Student: How can a small helical binder cover exposed phenylalanines when acidic side chains lie right beside them? That is the problem at this site on TsaE, a tRNA threonylcarbamoyladenosine biosynthesis protein from Flavobacteriales.

The target is: MIIEIENESALKQAAEKLISTYGLGVYAFKGDMGAGKTTFIRNILHYIGISDFEGSPTFAIIQCYGGTNLIYHLDCYRIENQAEGFDIGLFELFTDSAYFFIEWPEKIESFLPTNVIWVYIRKEENSEKRIIEITHDNQP

The starting minibinder, 66 residues long, is: QRKILSKKKKREIRRLKRQLHRGAKPYFERAVEAKKNGDDEKYRANVAKTHRIHDFYAREIAKVRA

Modelled complex:
Amino acid sequence: MIIEIENESALKQAAEKLISTYGLGVYAFKGDMGAGKTTFIRNILHYIGISDFEGSPTFAIIQCYGGTNLIYHLDCYRIENQAEGFDIGLFELFTDSAYFFIEWPEKIESFLPTNVIWVYIRKEENSEKRIIEITHDNQP
Amino acid sequence: QRKILSKKKKREIRRLKRQLHRGAKPYFERAVEAKKNGDDEKYRANVAKTHRIHDFYAREIAKVRA
């Protein structure tokens, strides 16, 4: 699925589409810094009922939100090696029935669960336009 | 409504998560080492083992939550 984003309204619609298509699960966000990953996650959280977005948990790694469903926002940017992420319990966290929104998923690639929803975000050259590509793959 | 878990159930889930962590850790470590060495077959085999262990404990945890 490919979605073109020209403004915030289009981001909001893309967030609604993503969540209504896949529901509870693990969403992995790839894209360069400044591509719009955190802004998109904010719109997703707003759609599923979170109005008090606290930003990316870059230092804390994990931000949890309550509500109808359990929600985890993970930012793996500062993980230096995969053992750090594994040792703090991220692998067993995935046993929870929840939303997981993961920034910098390549930092924990070796223990990502199966059935990840991959969300690729890029900025088009010489434009404010963003492209969101969504795939649903198993990872060994 | 049915999302509230008893103290006993919460304790059992924590125990199962600890068992998952300890059981998967050796295979996770082998996978990381295999990836460093470019051994794709060993990497995939050990990742698959961690996923089988994860799936087993995810099912056990779901039984406790039911």
């Amino acid at each position: 699925m490919i979605i073109e984003i020209e403004n915030e309204s289009a981001l909001k619609q893309a967030a609604e589409k993503l969540i209504s298509t896949y529901g509870l699960g693990v969403y992995a966000f790839k894209g360069d810094m400044g591509a719009g990953k955190t802004t998109f996650i904010r719109n997703i959280l707003h759609y599923i009922g979170i109005s008090d977005f606290e930003g990316s948990p870059t230092f804390a790694i994990i931000q949890c939100y309550g509500g109808t469903n359990l929600i985890y926002h993970l930012d793996c940017y500062r993980i230096e090696n995969q053992a750090e992420g594994f040792d703090i319990g991220l692998f067993e966290l995935f046993t929870d029935s929840a939303y997981f929104f993961i920034e910098w998923p390549e930092k924990i690639e070796s223990f990502l669960p199966t059935n990840v929803i991959w969300v690729y975000i890029r900025k088009e050259e010489n434009s404010e336009k963003r492209i969101i590509e969504i795939t649903h793959d198993n990872q060994p | 409504q049915r999302k509230i878990l008893s103290k006993k159930k919460k304790r059992e889930i924590r125990r199962l998560k600890r068992q998952l962590h300890r059981g998967a850790k050796p295979y996770f470590e082998r996978a990381v080492e295999a990836k460093k060495n470019g051994d794709d077959e060993k990497y995939r085999a050990n990742v698959a083992k961690t996923h089988r262990i994860h799936d087993f404990y995810a099912r056990e945890i779901a039984k406790v939550r039911a």

Tutor: The target's F86, F91, F94 and F111 offer nonpolar surface, while D87, E92, D96 and E109 are costly to bury without polar partners. The binder faces them with two helices. In what follows, residues numbered up to 66 are the binder's, and higher numbers are the target's. Every structure and effect comes from a prediction model, with nothing measured in a lab. Each mutant is compared with the baseline, the best design so far.

Student: What happens with K25→Q in helix 1 and I61→V in helix 2?

Tutor: Predicted affinity decreases sharply, and the model cannot place the binder reliably. In the baseline, K25 lies against F86 and forms a salt bridge with D87, while I61 touches T95. Glutamine lacks the charge and valine is shorter, but their effects cannot be separated.

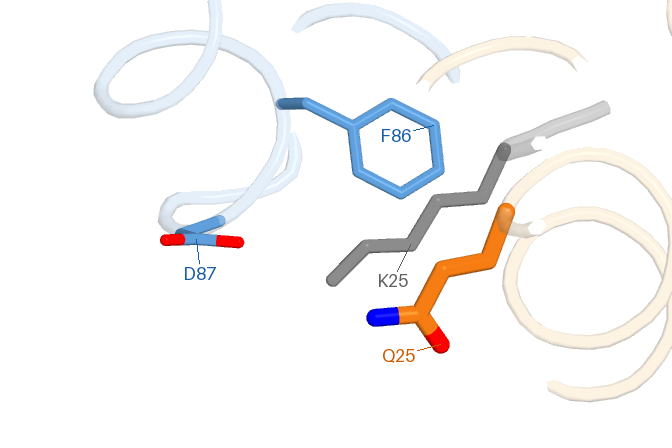
K25→Q beside target F86 and D87, with the old side chain gray, the new one orange and target residues blue. In every panel, a dashed line is a polar contact in that particular model; the text goes by what most predictions agree on, which may be fewer bonds.

Student: And H21→Q with V32→D, both in helix 1?

Tutor: That mutant is far less likely to bind, by the model, and has no dependable placement. H21 normally contacts F86 and D87 and hydrogen-bonds to E92, whereas V32 has no regular partner. Losing the ring could matter, as could bringing an acid toward an acidic surface.

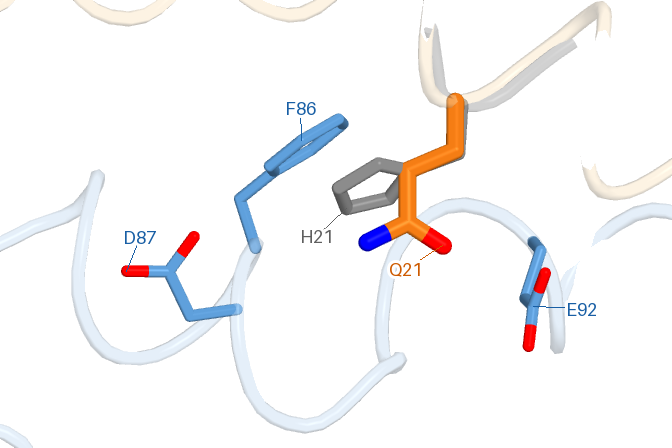
H21→Q with target F86, D87 and E92.

Student: What about K35→A in helix 1 with Y43→N in helix 2?

Tutor: It is a predicted loss. K35's salt bridge to E109 disappears, as does Y43's faint contact with E109 and S110, and neither replacement engages the target. H51 also leaves T114. The shorter side chains probably cannot reach this edge of the site.

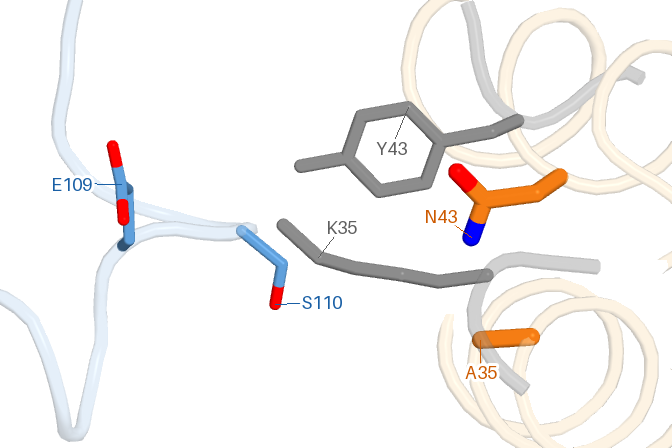
K35→A and Y43→N with target E109 and S110.

Student: How does K17→H in helix 1 fare with R65→Y, near the end of helix 2?

Tutor: The pair is expected to reduce affinity greatly, and no reliable complex emerges. Both original residues form salt bridges with D96; K17 also rests against E92, and R65 hydrogen-bonds to the T95 backbone. Mostly neutral histidine and neutral tyrosine would leave D96 without either positive partner.

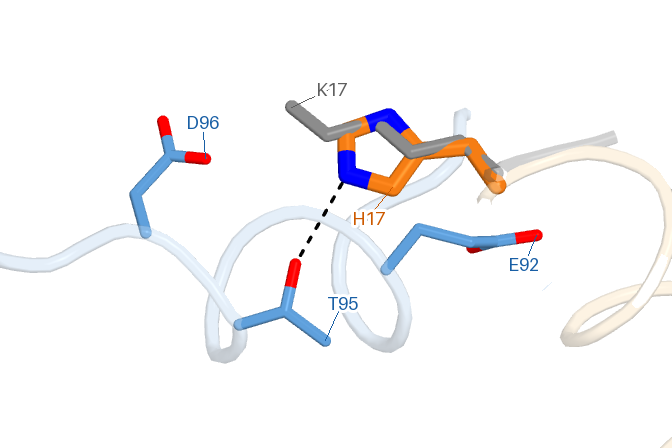
K17→H with target E92, T95 and D96.

Student: Suppose the only change is H21→R?

Tutor: It is predicted to bind much more weakly. Arginine forms salt bridges with D87 and E92 and a hydrogen bond to the F86 backbone, and F28 reaches F91. However, K25 loses its bridge to D87, L20 leaves F91 and H51 leaves T114. Disturbed neighbors may offset the new bonds, though the contacts don't explain so large a drop.

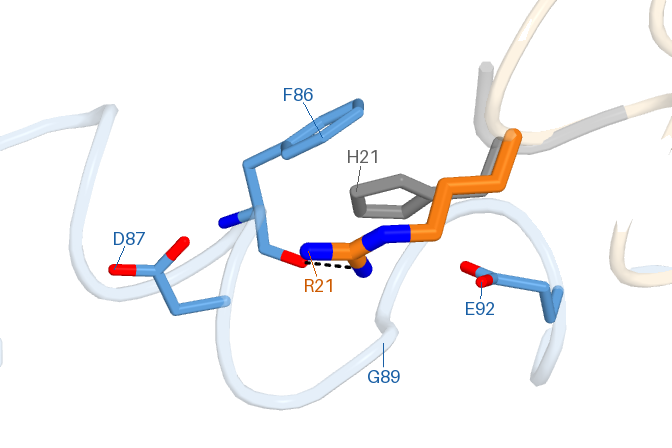
H21→R with target F86, D87, G89 and E92.

Student: What does F28→Y do in helix 1?

Tutor: Predicted affinity falls steeply. Tyrosine keeps phenylalanine's contacts with Q82, A83, F86 and F111, and adds hydrogen bonds to the backbone of Q82 and A83. The contacts alone don't account for the loss; perhaps stripping water from the hydroxyl costs more than those bonds repay.

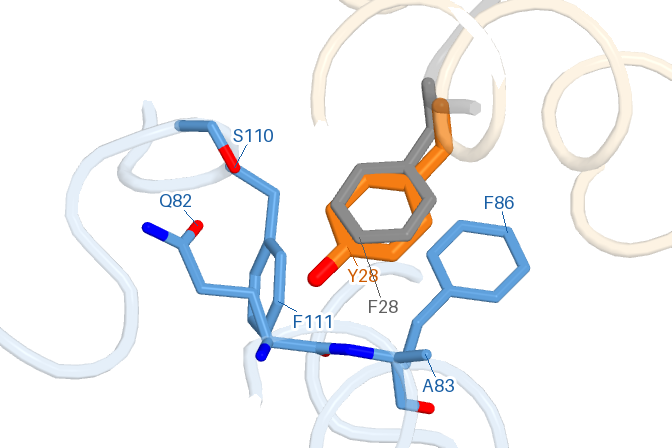
F28→Y with target Q82, A83, F86, S110 and F111.

Student: And F28→W, together with A58→S in helix 2?

Tutor: This one is less likely to bind, by the model. Tryptophan hydrogen-bonds to the Q82 backbone and reaches F91 and S110, but leaves A83. Position 58 only grazes T95 either way. H51 gains contacts, while A24 loses F91 and both H21 and K25 lose D87. The bulkier ring may shift helix 1, although serine could contribute to the loss.

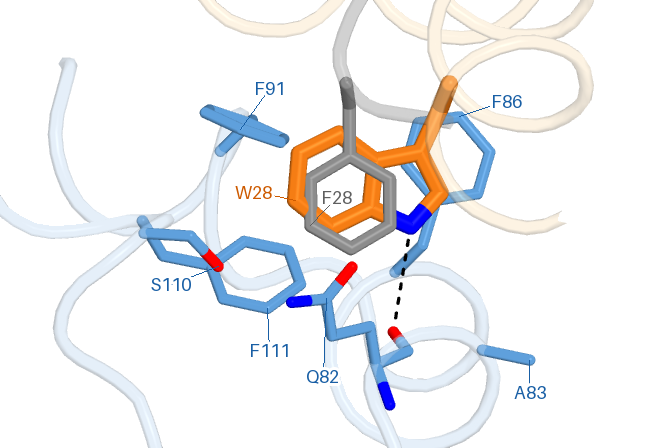
F28→W with target Q82, A83, F86, F91, S110 and F111.

Student: What comes of L20→W and A24→R, a turn apart in helix 1?

Tutor: A large predicted loss, with no trustworthy binding arrangement. L20 ordinarily touches F91 and E92, and A24 sits against F86 and F91. Two much larger side chains may crowd this spot, and arginine would put a charge against aromatic surface.

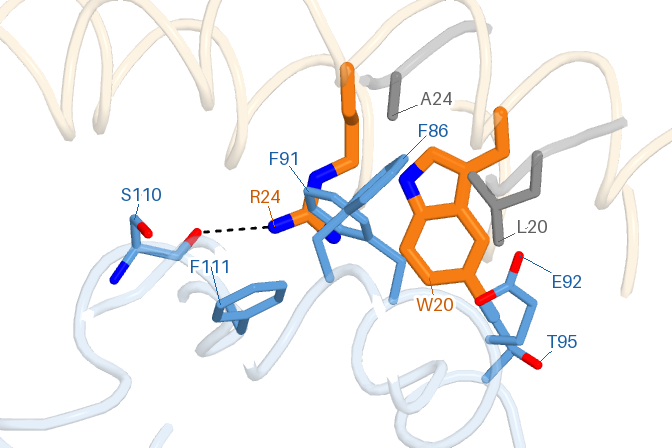
L20→W and A24→R with target F86, F91, E92, T95, S110 and F111.

Student: What if H21→R is combined with A24→V?

Tutor: Predicted affinity increases, and this becomes the baseline. R21 hydrogen-bonds to the F86 backbone and forms a salt bridge with E92. V24 touches F91 but no longer F86, and F28 gains F91, while L20 loses E92 and K25 its bridge to D87. Valine is the only difference from the H21→R mutant, so it makes the difference in this setting, perhaps by seating the helix better against F91.

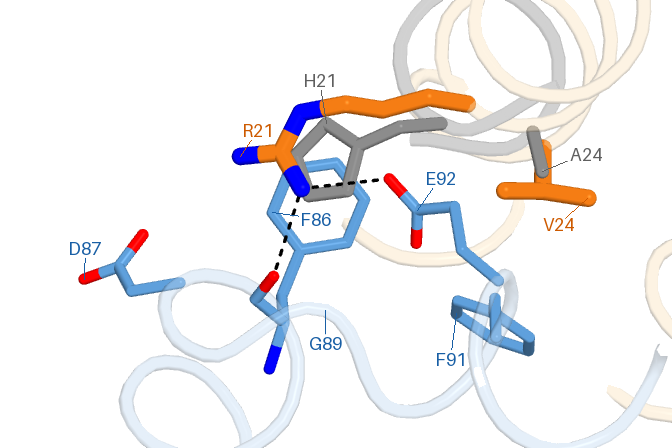
H21→R and A24→V with target F86, D87, G89, F91 and E92.

Student: How about R65→A alone?

Tutor: Predicted affinity is essentially unchanged, so the baseline keeps arginine. Alanine gives up both the hydrogen bond to the T95 backbone and the salt bridge to D96. These bonds at the helix end seem dispensable, possibly because K17 also pairs with D96.

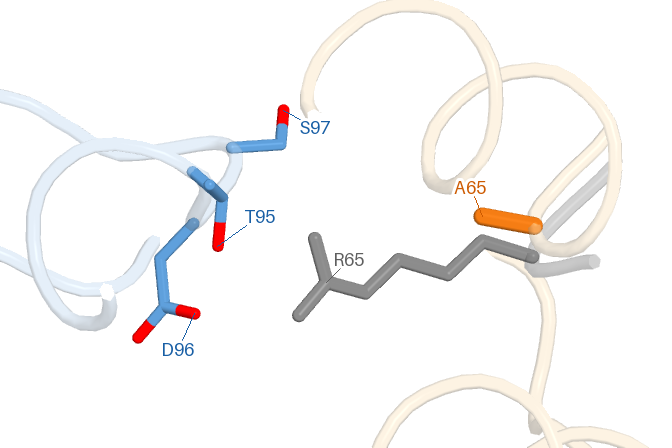
R65→A with target T95, D96 and S97.

Student: And V24→A with F28→L?

Tutor: The mutant is about as likely to bind, by the model, and the baseline stands. Alanine still touches F91. Leucine keeps F86, F91 and F111 but loses Q82 and A83. Meanwhile Y43 gains hydrogen bonds to Q82 and E109, and T50 to the S110 backbone, which may compensate. So R21 does not need valine in every setting.

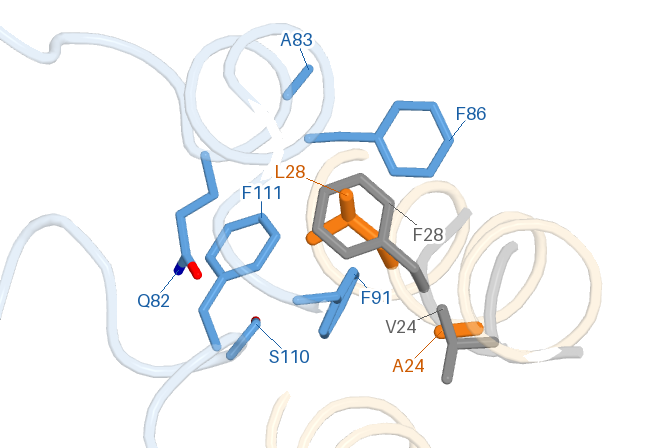
F28→L and V24→A with target Q82, A83, F86, F91, S110 and F111.

Student: What about the chain ends, Q1→M and A66→Q?

Tutor: There is no real predicted difference, and neither is kept. Q1's backbone hydrogen bond with T68 gives way to a glancing contact, and position 66 stays unengaged. The ends seem to contribute little.

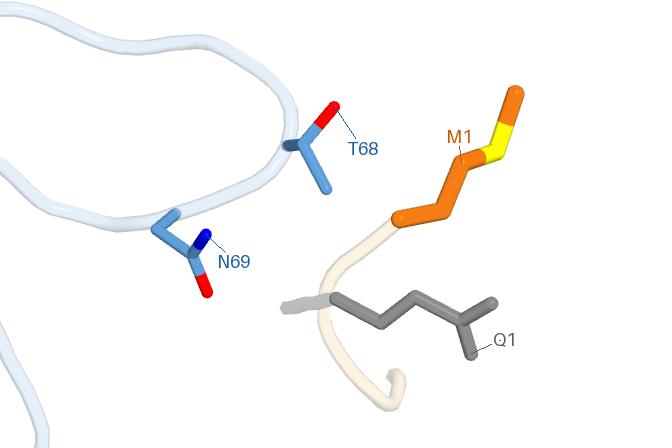
Q1→M with target T68 and N69.

Student: What is the effect of K7→P in helix 1 with H54→F in helix 2?

Tutor: They are expected to enhance affinity, and both enter the baseline. Position 7 has no lasting partner before or after. F54 gives up histidine's hydrogen bond to the F91 backbone, keeps contact with F91, F94 and T95, and adds P113. Y43 also hydrogen-bonds to Q82, and H51 to the S110 backbone. A nonpolar ring plausibly suits this patch, but a contribution from proline cannot be excluded.

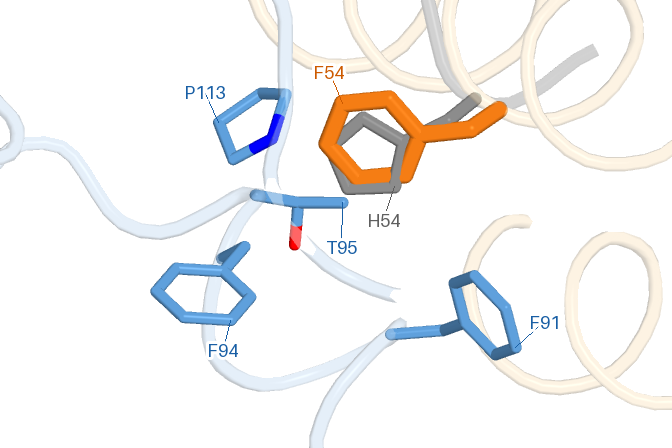
H54→F with target F91, F94, T95 and P113.

Student: Then F28→S with F54→Y?

Tutor: Predicted affinity decreases. Serine merely brushes F91 and F111, abandoning Q82, A83 and F86. Tyrosine hydrogen-bonds to the F94 backbone but leaves F91. V32 now meets Q82, while Y43 loses its bond there. Both changes make nonpolar contact points more polar, and either could be responsible.

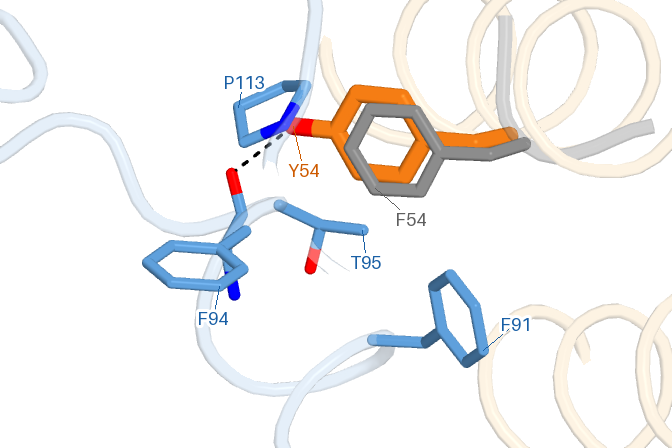
F54→Y with target F91, F94, T95 and P113.

Student: How do K17→I and I61→V fare together?

Tutor: They are predicted to make binding far weaker. I17 still touches E92 but cannot form the salt bridge with D96, and V61 hardly reaches T95. F28 picks up S110, to no evident benefit. Both of D96's and T95's neighbors here may matter; I61→V also featured in an earlier large loss, again with a second change.

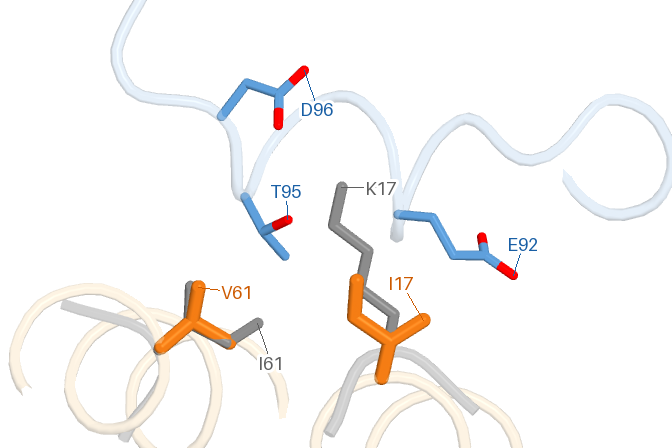
K17→I and I61→V with target E92, T95 and D96.

Student: What does V32→M do by itself?

Tutor: It brings a predicted gain and joins the baseline. Valine only skims A83, whereas methionine lies against Q82. Its longer, flexible side chain probably extends the covered surface beyond F28.

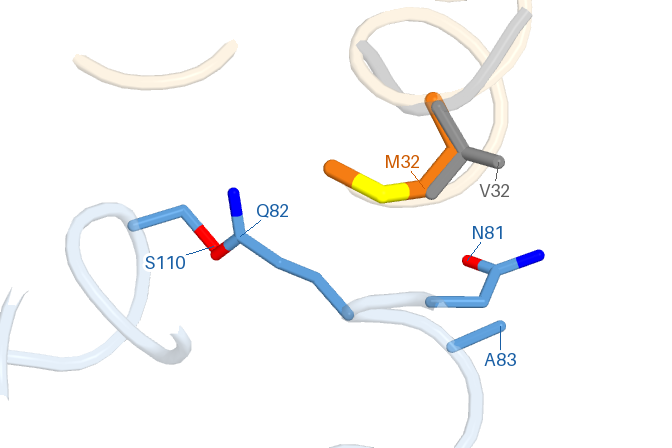
V32→M with target N81, Q82, A83 and S110.

Student: And L20→F with F54→L?

Tutor: That mutant is predicted to bind more weakly. F20 keeps F91 and adds E92 and T95, while L54 loses F91. R21 gains a bridge to D87, V24 reaches F86 and M32 meets S110, but Y43 loses its hydrogen bond to E109, and V47 and H51 both lose S110. Moving the ring between helices may loosen helix 2.

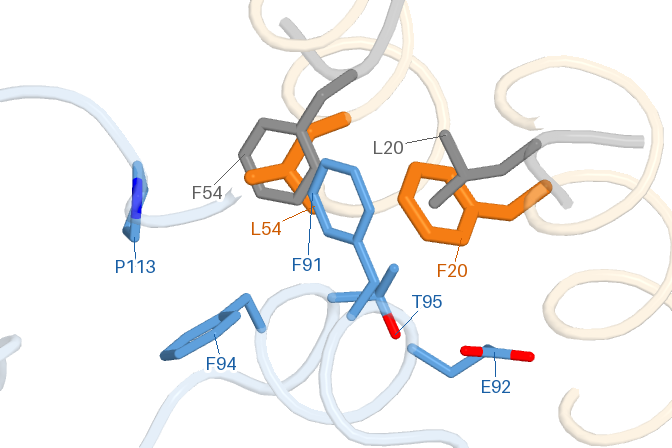
F54→L and L20→F with target F91, E92, F94, T95 and P113.

Student: What happens with K17→D and Y43→L?

Tutor: Predicted affinity drops drastically, and the model finds no convincing placement. Aspartate would replace K17's attraction to D96 with likely repulsion from both D96 and E92. Leucine cannot make Y43's hydrogen bond to E109, so that change may share the blame.

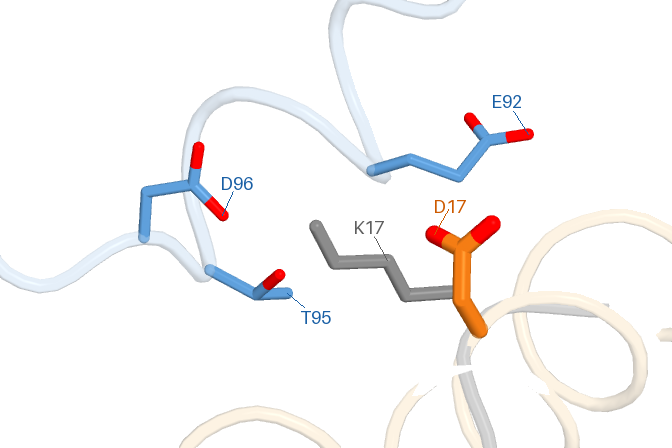
K17→D, laid onto the baseline's pose, with target E92, T95 and D96.

Student: And K17→V alone?

Tutor: It is expected to reduce affinity. Valine keeps the E92 contact but loses the D96 salt bridge, and L20 slips off F91. With no second change involved, this suggests that lysine's charge and reach matter, consistent with the losses in the histidine, isoleucine and aspartate mutants.

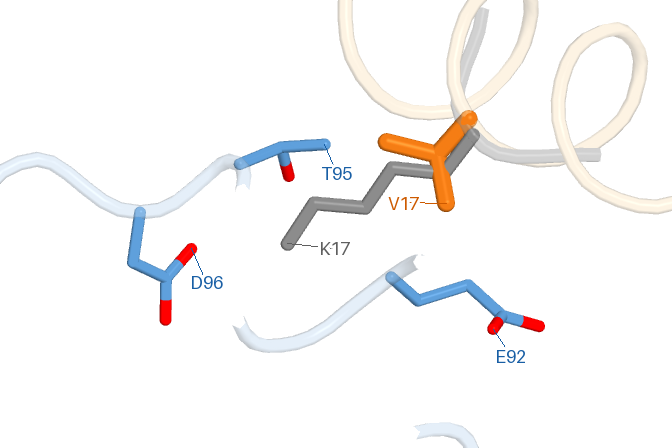
K17→V with target E92, T95 and D96.

Student: Which design is best overall?

Tutor: The one carrying K7→P, H21→R, A24→V, V32→M and H54→F. It is predicted to bind much more tightly than the start, with a confidently modelled interface.

Its sequence is: QRKILSPKKKREIRRLKRQLRRGVKPYFERAMEAKKNGDDEKYRANVAKTHRIFDFYAREIAKVRA

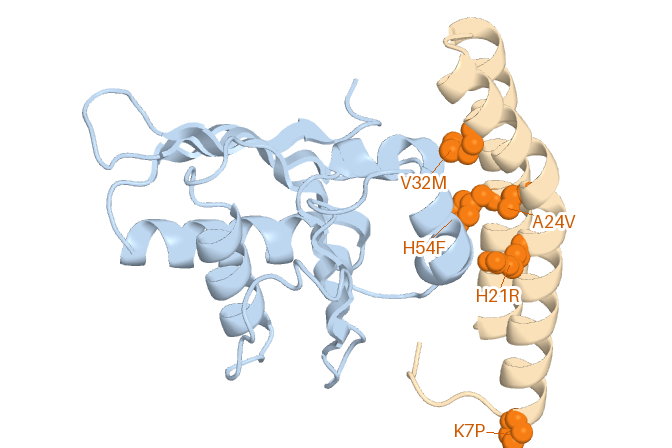
The whole final complex, with the target pale blue, the binder pale orange and side chains that differ from the start as orange spheres.

Student: So what does this target want from a binder?

Tutor: The predictions favor a nonpolar center over the target's phenylalanines: L20 and a small residue at 24 against F91, phenylalanine at 28 against F86, F91 and F111, and phenylalanine at 54 against F91, F94 and P113. Leucine at 28 is tolerated alongside A24. Methionine at 32 extends the interface to Q82, and I61 is worth keeping beside T95, though it is never changed alone.

Around that center, they favor lysine at 17 for D96, and arginine at 21 for E92 provided the nearby packing suits it. K35 and Y43 appear useful near E109, while R65 and the chain ends matter little. They disfavor removing or reversing the charge at 17 and adding a hydroxyl to the ring at 28. Less certainly, since these come from paired changes, they disfavor bulk at 20 and 24, an acid at 32, and small polar side chains against the aromatic patch.